Interviewer: The target is a CheW-like domain-containing protein from Carnobacteriaceae: MQLIVFKLKEHFYGFETENIEEITTTLKETVIPQGPSWTKGLVNLRGQIMTLIDLEIVLNGSSTSKNIWYNNTIIVNREDNPVAFMVGKVIGVTDIDTDQIQMMNEEMNMLVSGYVFAYNEMVSIIELESILIEKEEVS

The binder is a nanobody that starts as: QLQLVESGGGLVQAGGSMRLSCAASGFIGNANMGWHRQAPGKQRELVAKILGRFTLYDDSVKGRFTISRDNTKNTVYLQMNSLKVEDTAVYYCAAETDYYGGGPEYWGQGTQVTVSS

Where does it sit?

Designer: All structures and outcomes here are computed, not measured. CDR2 lies against the target's T17 to T25 stretch and V93, while binder N32 in CDR1 hydrogen-bonds to target Y119. Numbering is sequential along each chain, with no antibody scheme.

Interviewer: Call the best design so far the parent. G103A: keep, cut or indifferent?

Designer: Keep; predicted binding improves, making this the parent. Neither residue at this CDR3 position steadily touches the target, so contacts don't explain the gain.

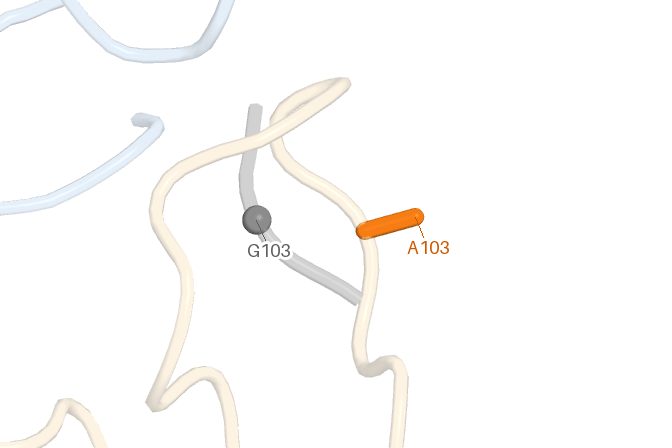
G103A, with the old residue gray and the new orange; target residues, blue in close-ups, are too distant to appear. The close-ups each come from a single predicted structure, whose polar contacts are dashed; some don't hold up in repeat predictions, and the text doesn't count them.

Interviewer: Does D98N with G102R outperform the parent?

Designer: Yes, by a wide predicted margin, and both carry forward. In CDR3, D98 has no stable contact, whereas N98 hydrogen-bonds to target T94 and the Y119 backbone and rests against T94, A118 and Y119. R102, like the glycine, only grazes the target. Binder G101 gains a backbone bond to target N120, and binder N32 adds contacts with G92 and V93. An amide can donate hydrogen bonds where aspartate cannot, which may help, but neither mutation is isolated.

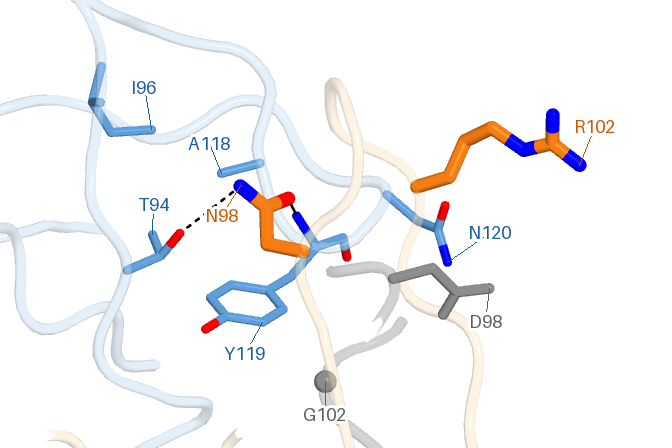
D98N and G102R with target T94, I96, A118, Y119 and N120.

Interviewer: What is the expected effect of L51I with E96D?

Designer: Greatly diminished predicted binding. In CDR2, I51 keeps target V93 and adds G92. In CDR3, the shorter D96 gives up a faint contact with target I91. Binder G101 and A103 lose backbone bonds to Y119 and N120 respectively, suggesting that one or both mutations unsettle CDR3.

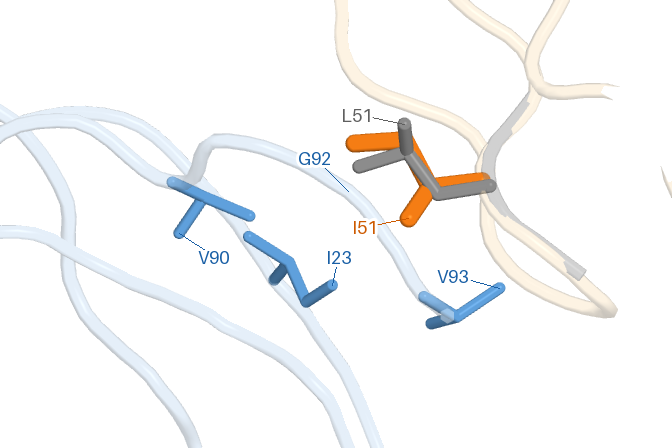
L51I with target I23, V90, G92 and V93.

Interviewer: If R53H and G101Y are the only differences, does binding stay the same?

Designer: No, it is predicted to fall sharply. In the parent, CDR2's R53 bonds to the target backbone at T17 and I20, and G101 does so at Y119 and N120. This design cannot be placed reliably, so its contacts offer no explanation.

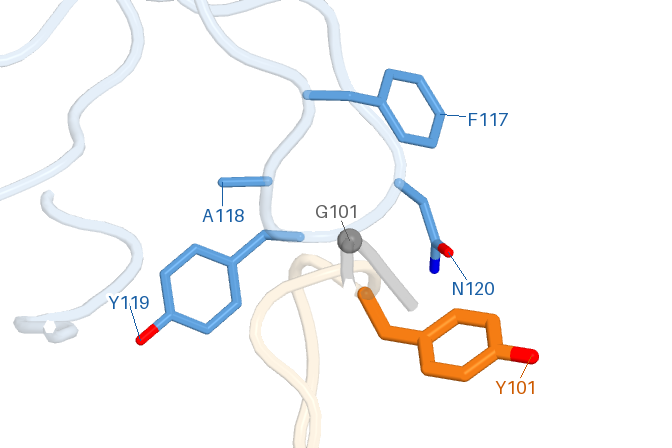
G101Y laid onto the parent's pose, beside target F117, A118, Y119 and N120.

Interviewer: Do R102G and A103D let the binder engage more strongly?

Designer: No, much less strongly in the model. Position 102 stays marginal, brushing target K89 instead of N120. The parent's A103 now lies against target Y119 and bonds through its backbone to N120; D103 does neither. Binder N98 also loses T94 and A118. A charge beside the tyrosine ring may be costly, though losing arginine could matter too.

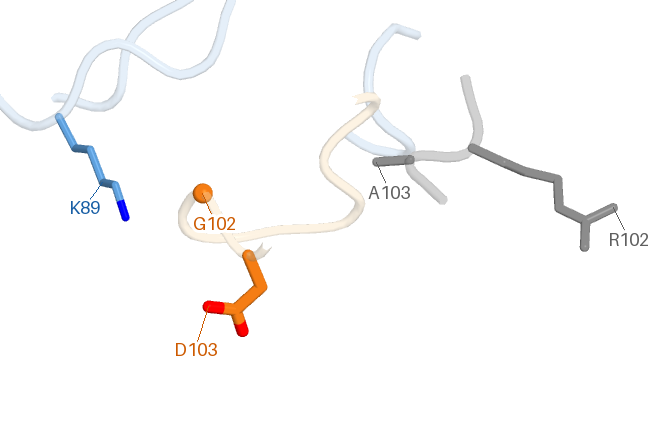
R102G and A103D with target K89.

Interviewer: Does N32Y with G101I favor binding or disfavor it?

Designer: The prediction strongly disfavors it. Binder N32 normally touches target G92 and bonds to Y119 and the V93 backbone, while G101 pairs with the target backbone. Added bulk might crowd either spot, but no dependable pose emerges to support that.

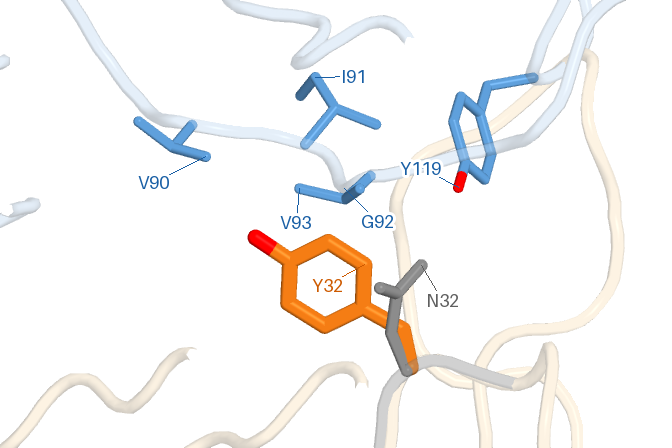
N32Y laid onto the parent's pose, beside target V90 to V93 and Y119.

Interviewer: Your call on N98T?

Designer: Cut; predicted binding is far worse. Threonine bonds to target T94 and D95 but abandons A118 and Y119. The pose shifts, and binder N32 loses G92 and Y119. The shorter, branched side chain seems unable to bridge the two target segments as asparagine does.

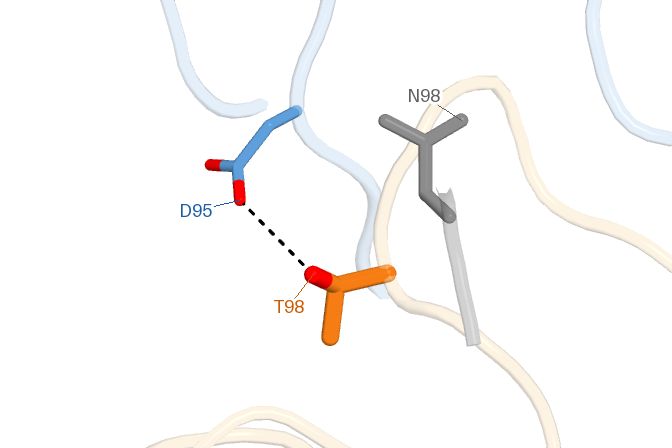
N98T with target D95.

Interviewer: Is it fair to say L56I outperforms the parent?

Designer: No, it is predicted to underperform badly. This CDR2 residue keeps target I23 but trades T24 for V90. The binder shifts and, despite new contacts elsewhere, loses the bonds from its D59 to T25 and its N98 to T94. Both side chains are hydrophobic and equal in size, so shape probably matters.

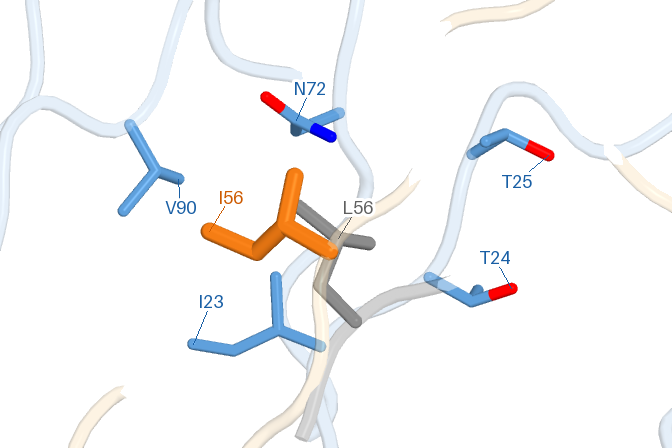
L56I with target I23, T24, T25, N72 and V90.

Interviewer: What should I expect from P104K?

Designer: It is expected to enhance binding, and this design becomes the parent. Neither proline nor lysine at this CDR3 position holds a target contact, so the reason is unclear.

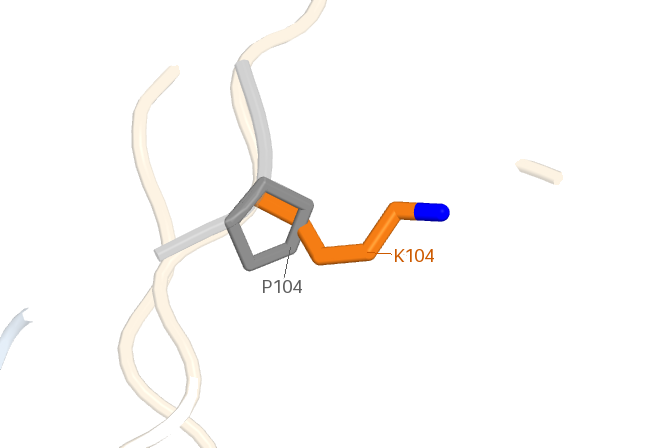
P104K, with no target residue near enough to draw.

Interviewer: With E96L alone, does binding remain the same?

Designer: Yes, roughly, as computed, so the parent stays. E96 lies against target Y119 in this parent; leucine keeps that and adds I91. The charge appears dispensable.

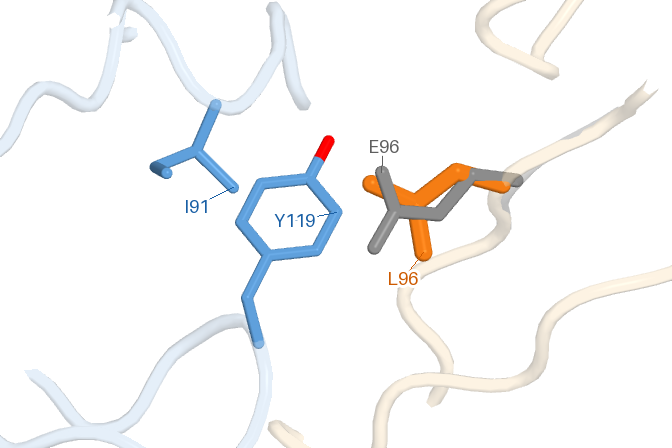
E96L with target I91 and Y119.

Interviewer: Do N98S and G101Y strengthen engagement?

Designer: No, modelled binding is far weaker. S98 merely grazes target T94, losing asparagine's network. Y101 reaches target F117 and keeps the backbone bond to N120, but not to Y119. Either loss could contribute.

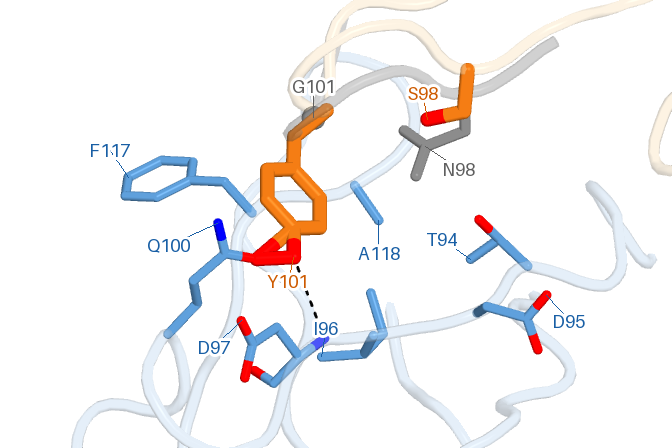
N98S and G101Y with target residues including T94, D95, F117 and A118.

Interviewer: Is Y57W with A103T favorable or unfavorable?

Designer: Very unfavorable for predicted binding. CDR2 position 57 only skims target T25 either way. T103 keeps the backbone bond to target N120 but loses alanine's packing against Y119, and binder L56 leaves I23 and T24. Both loops suffer, and I cannot separate the mutations' effects.

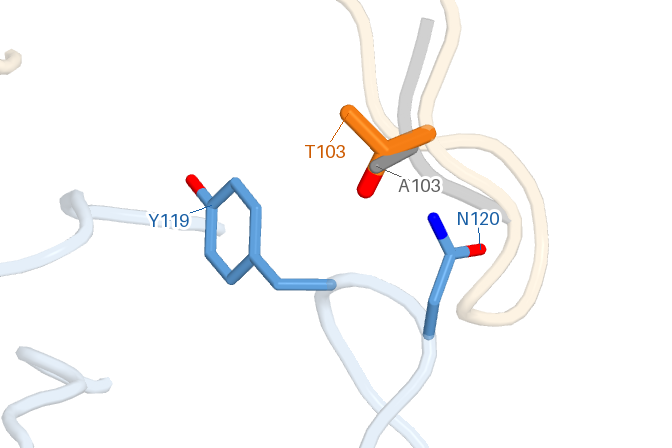
A103T with target Y119 and N120.

Interviewer: Keep or cut G52A with L56V?

Designer: Cut; computed binding worsens. In CDR2, A52 firms up glycine's faint contact with target V93, while V56 holds I23 but loses T24. Isoleucine loses T24 as well, hinting that branching near the backbone fits poorly here, although G52A may contribute.

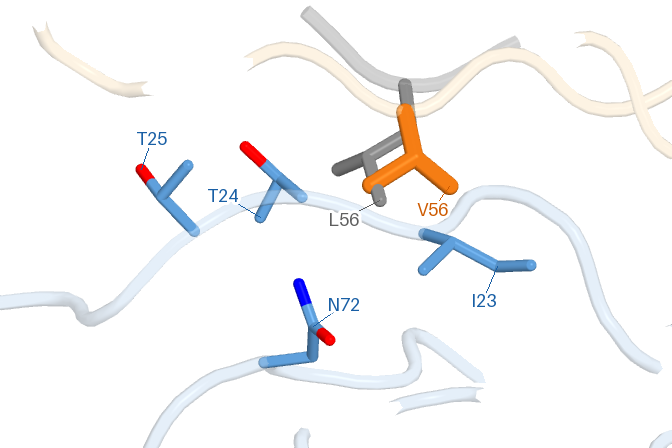
L56V with target I23, T24, T25 and N72.

Interviewer: Does N98Y beat the parent?

Designer: No, it falls far short in the prediction. Tyrosine still touches target T94 and A118, but bonds to the F117 backbone instead of T94 and Y119. Binder A103 also loses its bond to N120. Bulk apparently cannot replace the amide's geometry.

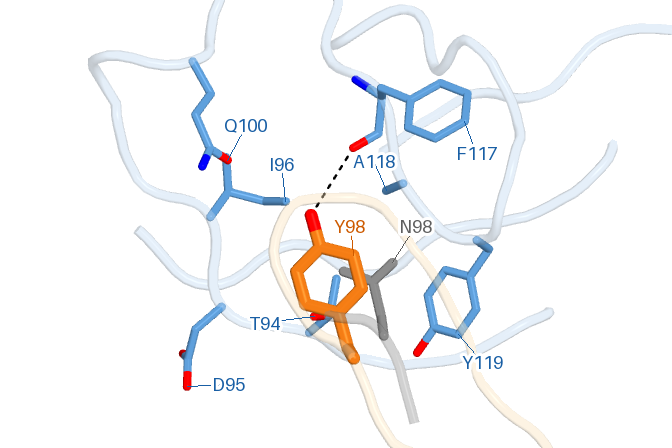
N98Y with target residues including T94, F117, A118 and Y119.

Interviewer: What is the expected effect of F54Y?

Designer: Essentially none on predicted binding, so the parent stays. Both rings at this CDR2 position cover target T17, I20, E21, I23 and V93. Tyrosine adds bonds to the T17 and I20 backbone, perhaps only repaying the cost of taking its hydroxyl out of water.

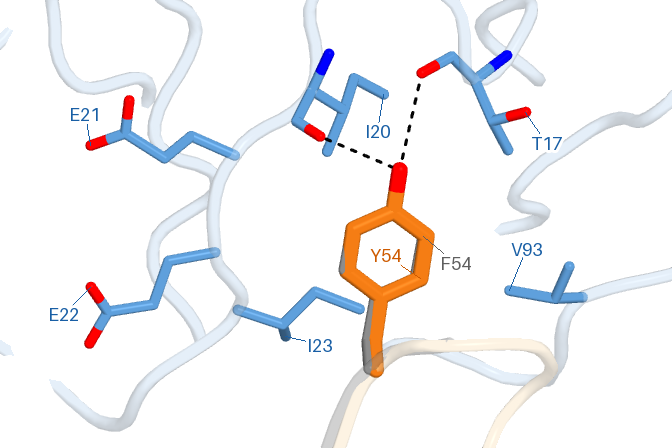
F54Y with target T17, I20 to I23 and V93.

Interviewer: If only G101N differs, is binding unchanged?

Designer: No, it is predicted to drop steeply. Asparagine touches target F117 but forfeits glycine's backbone bonds to Y119 and N120, and binder N98 stops packing against T94. Glycine probably permits a close approach or backbone shape that larger residues hinder.

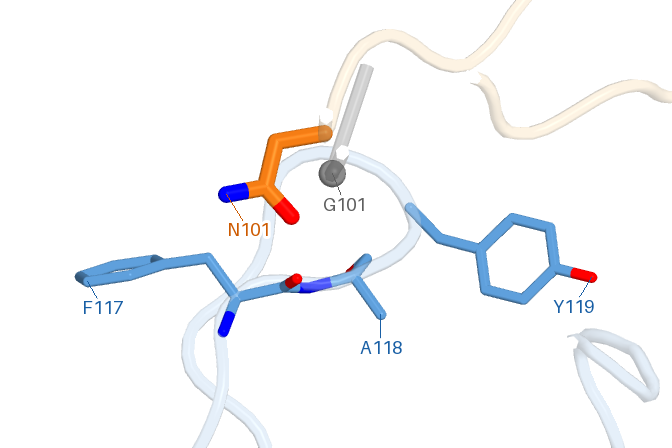
G101N with target F117, A118 and Y119.

Interviewer: Which design comes out best?

Designer: The one carrying D98N, G102R, G103A and P104K. It has a confidently modelled interface and is predicted to bind far better than the start: QLQLVESGGGLVQAGGSMRLSCAASGFIGNANMGWHRQAPGKQRELVAKILGRFTLYDDSVKGRFTISRDNTKNTVYLQMNSLKVEDTAVYYCAAETNYYGRAKEYWGQGTQVTVSS

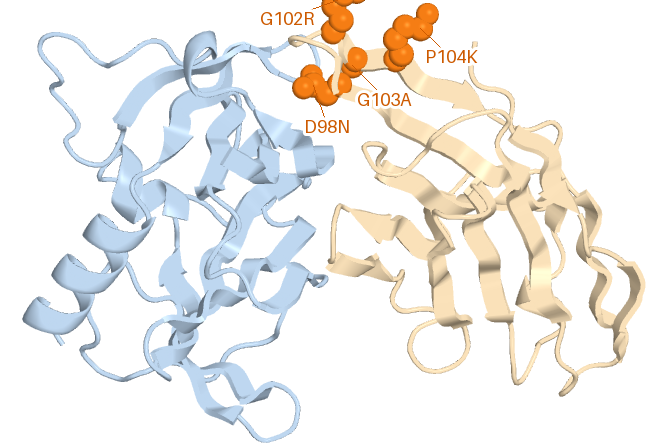
The final complex, with the target pale blue, the binder pale orange and the mutated side chains as orange spheres.

Interviewer: What does this target want from a binder?

Designer: The predictions favor a precisely fitted CDR3: asparagine at 98 bridging target T94 and Y119, glycine at 101 pairing with the backbone of Y119 and N120, and a small alanine at 103 against Y119. The best design also has R102 and K104, though contacts establish no role for their charges.

Elsewhere, the favored binder has an aromatic ring at 54, leucine at 56 against target I23 and T24, and leucine at 51 against V93. Its N32, R53 and framework D59 and K62 supply hydrogen bonds, though none is varied alone. F54Y and E96L are tolerated without gain.

The predictions argue against shortening or enlarging the side chain at 98, adding one at 101, or branching near the backbone at 56. New contacts do not appear to compensate when CDR3 loses its hydrogen bonds to target T94, Y119 and N120.